The target is ribosome hibernation promoting factor from Pseudomonadota, a protein that helps bacteria keep idle ribosomes in an inactive state.

Target sequence: MHISIQANGFALTDALRAHVERRMASALGWTGARLRKLAVSLSDINGPRGGRDKRCKVQVRLAGGADVVIEDTETDLYAAIDRAANRVDRAVLRRMERQRAFAPQAQATGVADATDGGADEPAR

The site spans two of its helices and the loop following one of them. The binder is a minibinder of 71 residues.

Starting sequence: SSERYRHALEIFRKLRRVGFGPKEFEAAFQSFSIEDLKAFAEVFRKYGKDKTGREALKIFMRVLRRKERAQ

A model of the two together, with the target as the first chain:
Amino acid sequence: MHISIQANGFALTDALRAHVERRMASALGWTGARLRKLAVSLSDINGPRGGRDKRCKVQVRLAGGADVVIEDTETDLYAAIDRAANRVDRAVLRRMERQRAFAPQAQATGVADATDGGADEPAR
Amino acid sequence: SSERYRHALEIFRKLRRVGFGPKEFEAAFQSFSIEDLKAFAEVFRKYGKDKTGREALKIFMRVLRRKERAQ
Repeated sequence: MHISIQANGFALTDALRAHVERRMASALGWTGARLRKLAVSLSDINGPRGGRDKRCKVQVRLAGGADVVIEDTETDLYAAIDRAANRVDRAVLRRMERQRAFAPQAQATGVADATDGGADEPAR
Repeated sequence: SSERYRHALEIFRKLRRVGFGPKEFEAAFQSFSIEDLKAFAEVFRKYGKDKTGREALKIFMRVLRRKERAQ
């Protein structure tokens, strides 16, 4: 998974890059070939008041042309990255569920093979 | 042991919800470590007994063996 990472107005340290890469791989690695673009932009927006001045913007392009954009600001840049990663994971999942083109039914059982005979529509 | 297994189970659920096909399974699993792939194999053996799950398990094993050879 290739991640374009940009730090605006400060140095992109090795530690920061590694954190972005770990968090985004955990959040989006499951998407495989449906993930067409992943870009992370980090900013210090110089908010001299409340201290929520570290921004993480995540842009995802999916197969089929859909874009998902998440922005988070926090007092700590690592926290902004963590929250953006969690939110983008959920947003991408919801977008792909809506884009499921072949059948509206879902594999609703998830985990319990012993309680589901393999049908993907238990909740009809 | 159980943290990696729970993560594999969470991803199994996502893949089922979004309806990945065989090529999409293979591409998704290229990005995972050998240890993660072993956890996926456990999950899919136990919970992926339908046709789609058995197909995914075959792809897992192919990807896992390829990665092990490259080690």

In the starting design, binder residues Ile11, Lys14, Val18, Phe20 and Phe32 gather around the target's Trp30, while salt bridges reach the target's Arg34, Asp89 and Glu97. All structures here are predictions, and the outcomes are computed from their interfaces rather than measured. Each step is compared with the reference, meaning the best design so far, which at first is the starting design.

What does R16M/E26D do? Binder Arg16 only grazes target Arg100, and binder Glu26, in helix 2, has no lasting contact with the target. The pair is predicted to be tolerated, and the reference stays. Met16 grazes the same arginine and Asp26 remains free, so neither mutation seems to alter much at the interface.

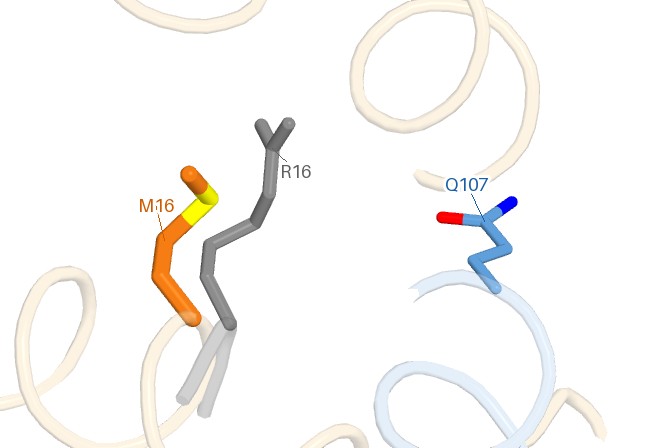
R16M is shown near target Gln107, with the old side chain gray, the new one orange and the target blue. Dashes in these pictures mark polar contacts in a single prediction; the text counts only contacts that most of the models share.

How about R16L on its own? This replaces the same helix 1 arginine, at the edge of target Arg100. Predicted affinity falls, and the mutation is dropped. The variant cannot be placed reliably on the target, so contacts offer no explanation. Loss of charge alone is an unlikely cause, since methionine is also neutral.

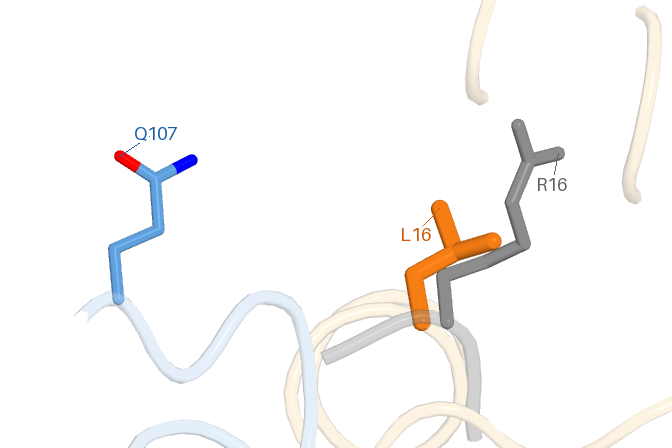
R16L is shown with target Gln107.

What happens with V18M? Val18, in binder helix 1, rests against target Trp30 and Met96. The mutation is predicted to be severely damaging and is discarded. No dependable binding arrangement emerges. Both side chains are hydrophobic, so shape is the likelier problem: a space that suits compact valine may not hold the longer methionine.

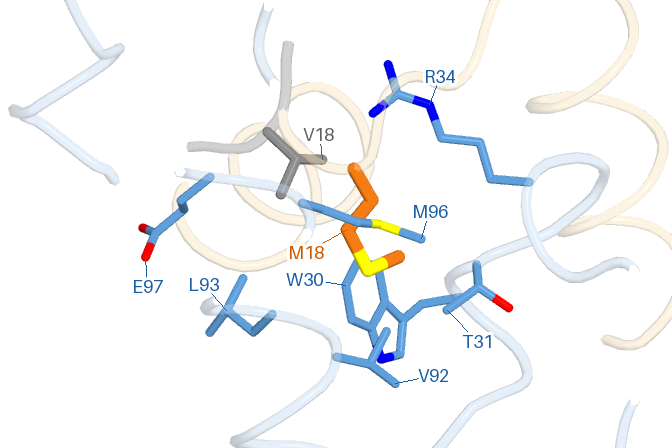
V18M is laid onto the earlier pose, among target Trp30, Thr31, Arg34, Leu93 and Met96.

How does R17F/D50L fare? Arg17, in binder helix 1, lies against target Leu93 and Glu97, forms a salt bridge with that glutamate and makes a backbone hydrogen bond to target Arg100. Asp50, in a binder loop, brushes target Gly118. Predicted affinity falls steeply, and neither mutation is kept. The modelled complex is uncertain. Phenylalanine cannot supply the salt bridge, a plausible cost, but the two mutations are not tested separately.

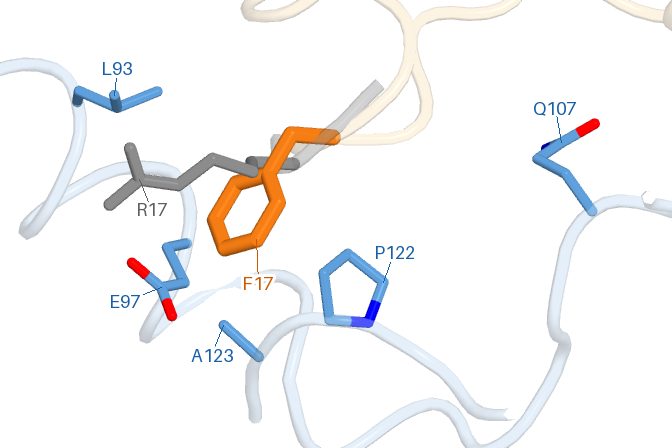
R17F appears with target residues including Leu93, Glu97 and Gln107.

What is the effect of G48P? Gly48 sits in a binder loop and has no steady partner on the target. Proline here is predicted to be damaging, so glycine stays. The variant has no trustworthy pose to inspect. Proline permits far fewer backbone shapes than glycine and might strain the binder's own fold.

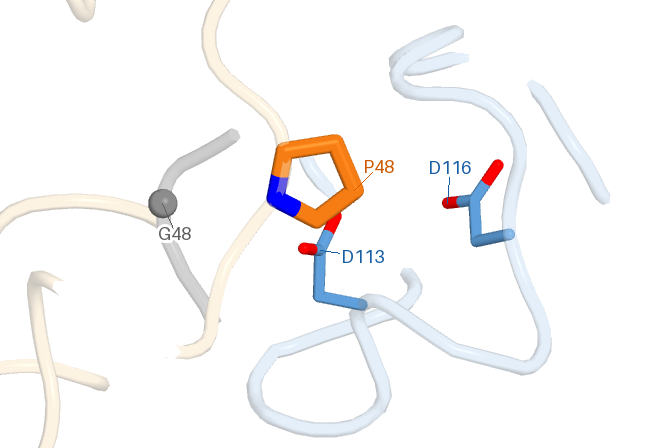
G48P is superimposed on the earlier pose, with target Asp113 and Asp116.

What comes of L15M? Leu15, in binder helix 1, scarcely reaches target Trp30. Predicted affinity rises, and this variant becomes the reference. Met15 now presses against the tryptophan, the binder shifts, and its Gly19 gains a backbone hydrogen bond to target Arg34. The flexible, unbranched methionine probably reaches the ring more easily than leucine, and its sulfur is well suited to aromatic neighbours.

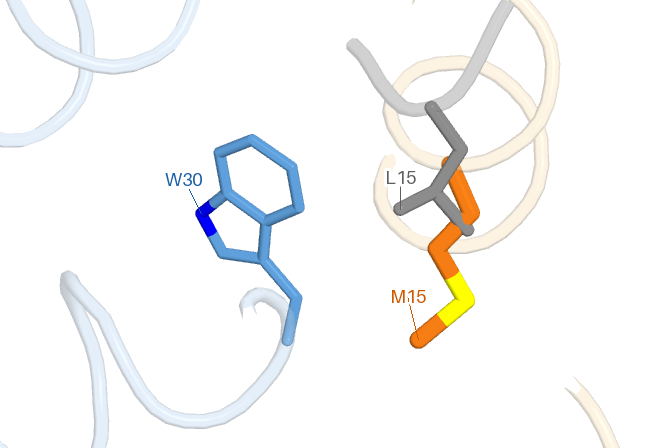
L15M is shown beside target Trp30.

And I11N, one helical turn away? Binder Ile11 also lies against target Trp30. The mutation is predicted to be strongly advantageous and joins Met15 in the reference. Asn11 keeps the tryptophan contact, while the pose moves and binder His7 settles against target Ser26, hydrogen bonding to both its side chain and its backbone. The benefit may be indirect, with removal of the branched isoleucine letting this end of helix 1 sit more favorably.

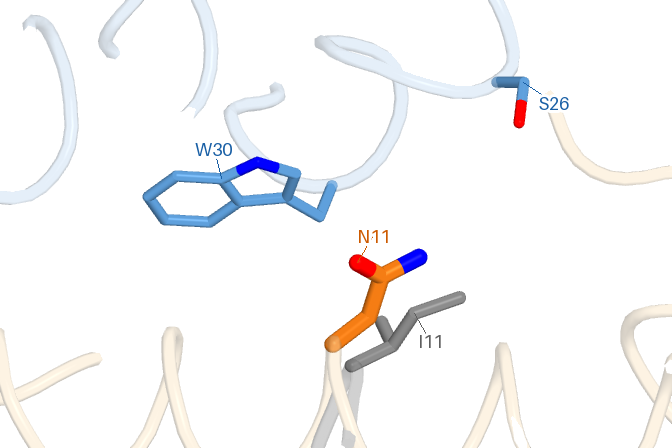
I11N is drawn with target Ser26 and Trp30.

What does H7K/S31N change? Binder His7 has those contacts with target Ser26, while Ser31, in binder helix 2, now only skims target Gly29. Predicted affinity holds level, and the reference is retained. Lys7 keeps just the hydrogen bond to the serine's backbone. Asn31 touches Gly29 and bonds to its backbone, and binder Glu24 adds packing against target Arg34. Losses and gains may cancel.

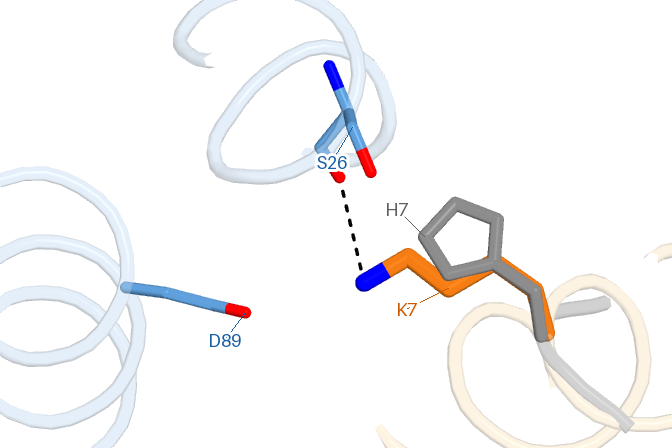
H7K is shown with target Ser26 and Asp89.

What if E24D shortens an acidic side chain? Glu24, in binder helix 2, forms a salt bridge with target Arg34. The mutation is predicted to be tolerated, but is not adopted at this step. Asp24 preserves the bridge, and binder Ala27 gains contact with target Ala33. Either acid seems able to reach the flexible arginine.

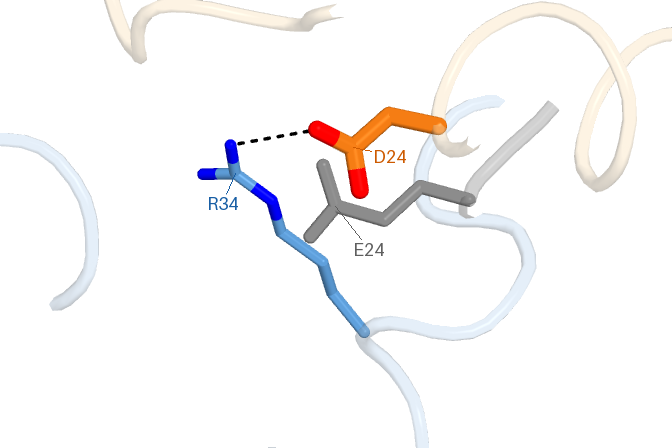
E24D appears beside target Arg34.

How does the design respond to F20A? Phe20, in the loop after binder helix 1, nestles against target Trp30, Thr31 and Arg34. Predicted affinity falls sharply, so phenylalanine stays. The binder moves, leaving Ala20 against target Phe102, and target Arg34 loses both its hydrogen bond from binder Gly19 and its salt bridge with binder Glu24. The large ring probably fills space that a methyl group cannot, holding its neighbours in position.

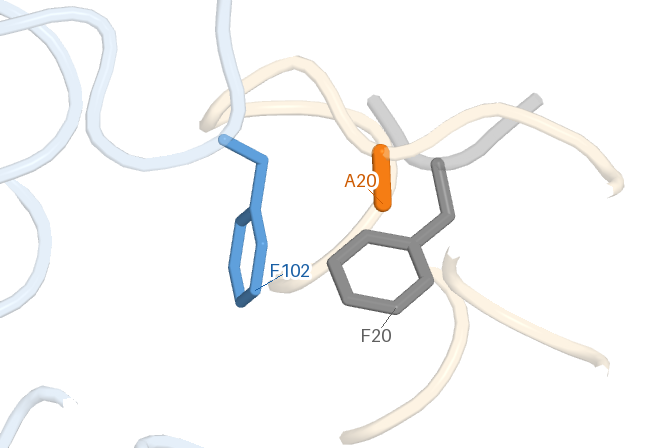
F20A is shown near target Phe102, with the old binder laid onto the new pose.

What happens with E24D/F60L? Binder Glu24 pairs with target Arg34, whereas Phe60, in binder helix 4, makes no regular target contact. Together they are predicted to be advantageous, and both enter the reference. Asp24 keeps the salt bridge and Leu60 stays off the interface. Binder Arg17 gains packing against target Glu97, and binder Ala27 against target Gly32 and Ala33. Since E24D alone makes little difference, F60L or the combination may adjust how the binder's helices sit together.

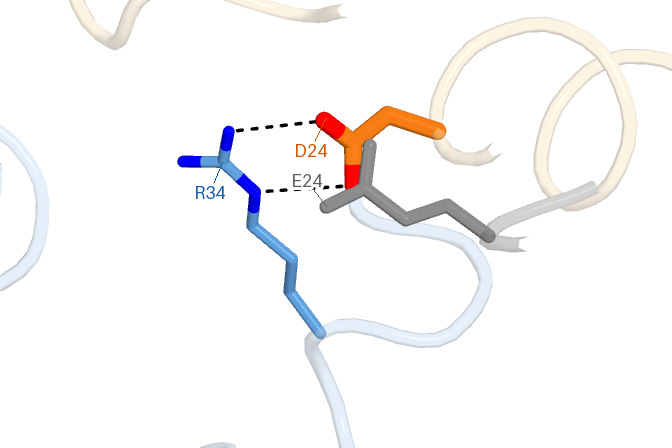
The E24D mutation of this pair is shown with target Arg34.

Where does R16M/F20A lead? Binder Arg16 now makes a backbone hydrogen bond to target Arg100, and binder Phe20 still contacts target Trp30, Thr31 and Arg34. Predicted affinity falls, and the pair is set aside. Met16 keeps the backbone bond, but Ala20 hardly reaches Arg34. In the shifted pose, binder Ala28 meets Trp30, binder Phe32 leaves it, and binder Ser31 loses its bond to the backbone of target Gly29. The earlier steps point to the missing ring as the likely cause.

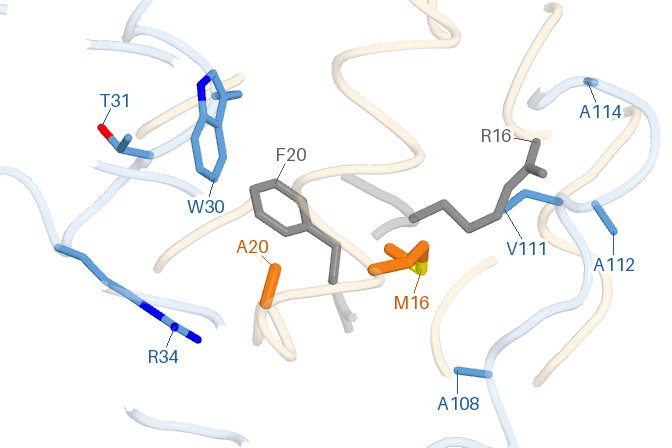
R16M/F20A is drawn with target residues including Trp30, Thr31 and Arg34.

What about K14W/D50Y? Lys14, in binder helix 1, runs along target Trp30 and Leu93 and forms a salt bridge with target Asp89. Binder Asp50 has no stable contact. The pair is predicted to be highly damaging and is rejected. No reliable pose is found. Tryptophan adds bulk and removes the charge that complements Asp89, which could explain the result, though a contribution from D50Y cannot be excluded.

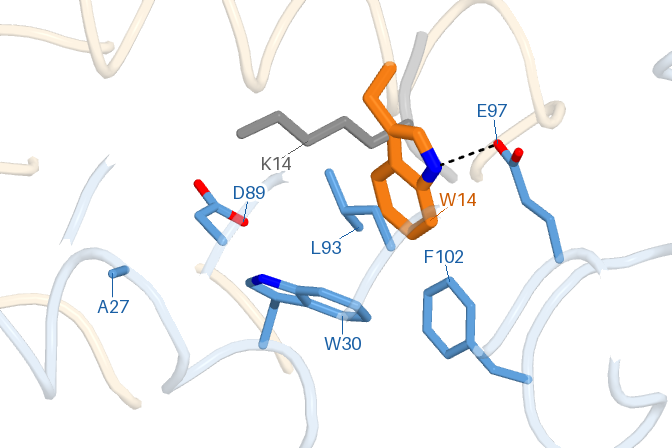
K14W is shown among target Ala27, Trp30, Asp89, Leu93, Glu97 and Phe102.

Does K46Q alter the prediction? Lys46, in binder helix 3, does not consistently touch the target. Predicted affinity is essentially unchanged, and the reference stands. Gln46 finds no partner either, suggesting that this charge matters little to the interface.

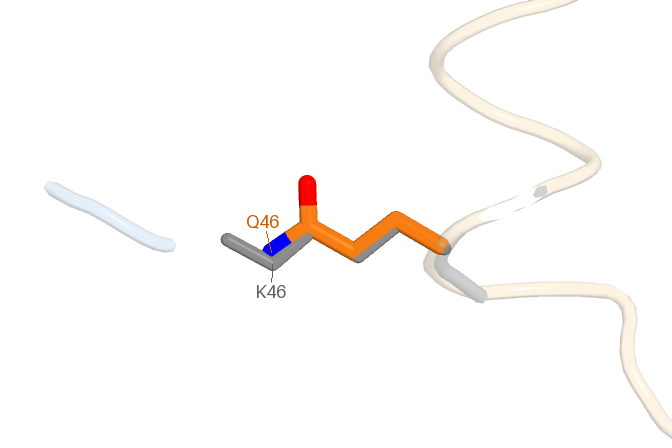
K46Q is shown with the old binder laid onto the new pose and no target residue close enough to draw.

What does R16M do alone? Binder Arg16 contributes its backbone hydrogen bond to target Arg100. Methionine is predicted to be tolerated, without displacing the reference. The bond survives a shift in pose, and binder Asp24 adds packing against target Arg34. A main-chain bond need not depend on arginine, and this result further implicates F20A in the earlier R16M/F20A pair.

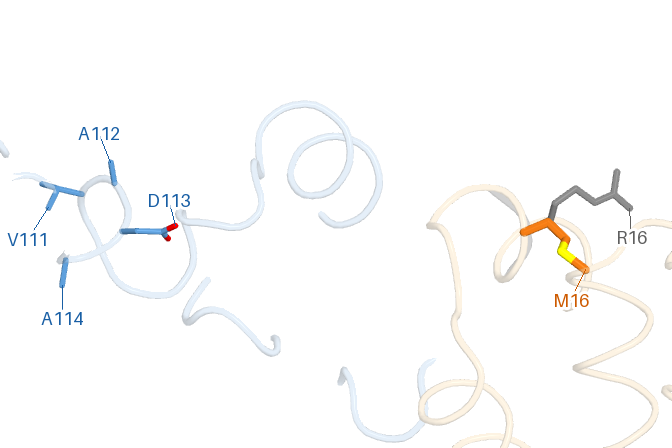
R16M appears with target Val111 through Ala114.

How does K46Y compare? It puts an aromatic ring in place of binder Lys46, which lacks a steady target contact. Predicted affinity stays about the same, so lysine is retained. Tyr46 also makes no lasting contact, probably because this position lies outside the binding face.

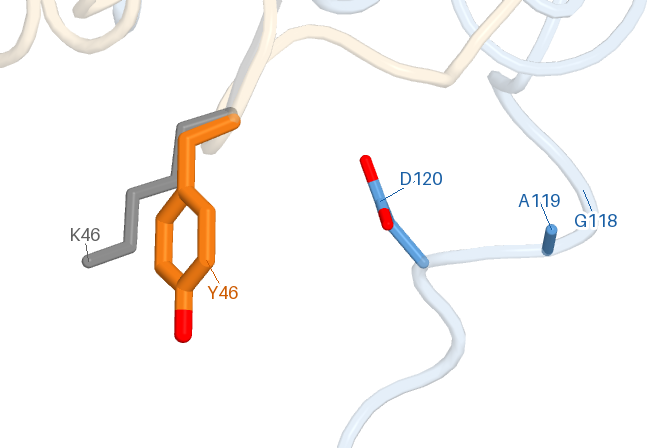
K46Y is shown with target Gly118, Ala119 and Asp120.

What follows from D50Q? Binder Asp50 has no regular partner on the target. The mutation is predicted to be tolerated and is not carried forward. The pose shifts and Gln50 brushes target Thr115, a touch apparently too light to matter.

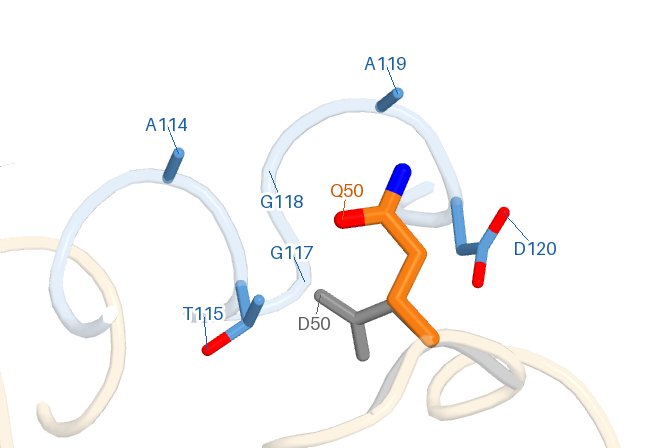
D50Q is shown near target Ala114, Thr115 and Gly117 through Asp120, with the old binder laid onto the new pose.

What does the smaller side chain of R16S do? Binder Arg16 again starts with its backbone bond to target Arg100. There is no appreciable change in predicted affinity, and the reference remains. Ser16 makes the same bond, consistent with a contact that relies on the main chain. The earlier result with leucine remains unexplained.

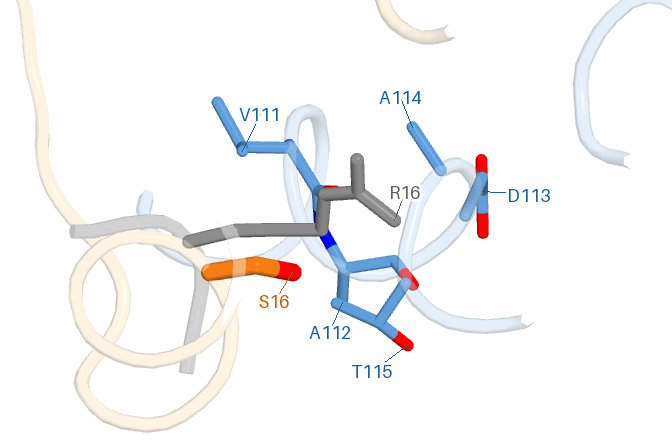
R16S is drawn with target Val111 through Thr115.

How does A28S/K49R turn out? Ala28, in binder helix 2, lightly touches target Gly29, Trp30 and Gly32, while binder loop residue Lys49 has no steady contact. The pair is predicted to be tolerated, and neither mutation is adopted. Ser28 hydrogen bonds to the backbone of Trp30, Arg49 stays free, and binder Asp24 leans on target Arg34 in a shifted pose. The new bond may only repay the cost of taking a hydroxyl away from water.

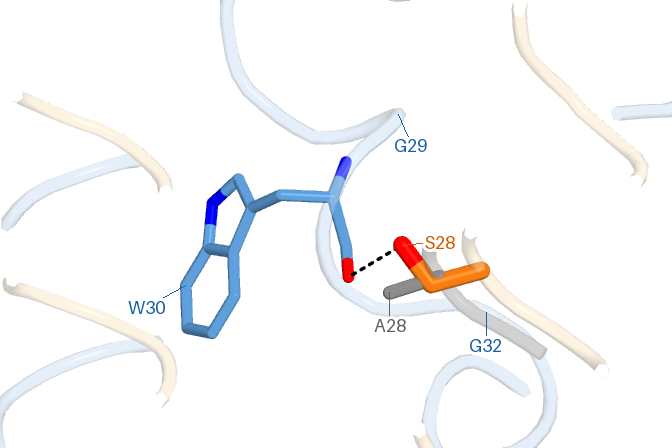
A28S is shown with target Gly29, Trp30 and Gly32.

The best design overall carries I11N/L15M/E24D/F60L. Its predicted affinity is far above that of the starting design, and its interface is modelled with confidence.

Final sequence: SSERYRHALENFRKMRRVGFGPKDFEAAFQSFSIEDLKAFAEVFRKYGKDKTGREALKILMRVLRRKERAQ

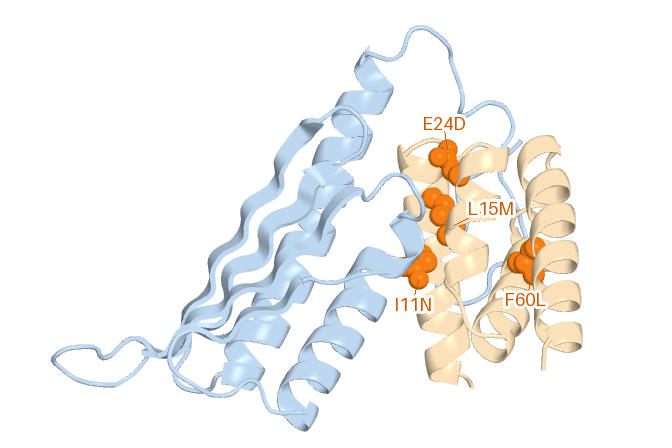
The whole final complex is shown with the target pale blue, the binder pale orange and the side chains that differ from the start as orange spheres.

What, then, does this target want from a binder? The predictions favor a close fit around target Trp30, built from flexible methionine at binder position 15, compact valine at 18 and aromatic rings at 20 and 32. At binder position 11 they prefer asparagine to isoleucine, in a pose that lets binder His7 hydrogen bond to target Ser26.

Around this centre, the favored design has complementary charges: binder Lys14 for target Asp89, binder Arg17 for target Glu97, and an acid at binder position 24 for target Arg34. Aspartate there is predicted to help when paired with leucine at 60, away from the interface. The binder's small Ala27 and Ser31 meet the target stretch from Gly29 to Ala33.

Binder position 46 accepts glutamine or tyrosine, 50 accepts glutamine, and 16 accepts methionine or serine, all without predicted gain. The predictions argue against removing the ring at 20, lengthening the side chain at 18, and placing leucine at 16 or proline at 48. They also disfavor aromatic replacements for the positive charges at 14 and 17, although that evidence comes only from paired mutations.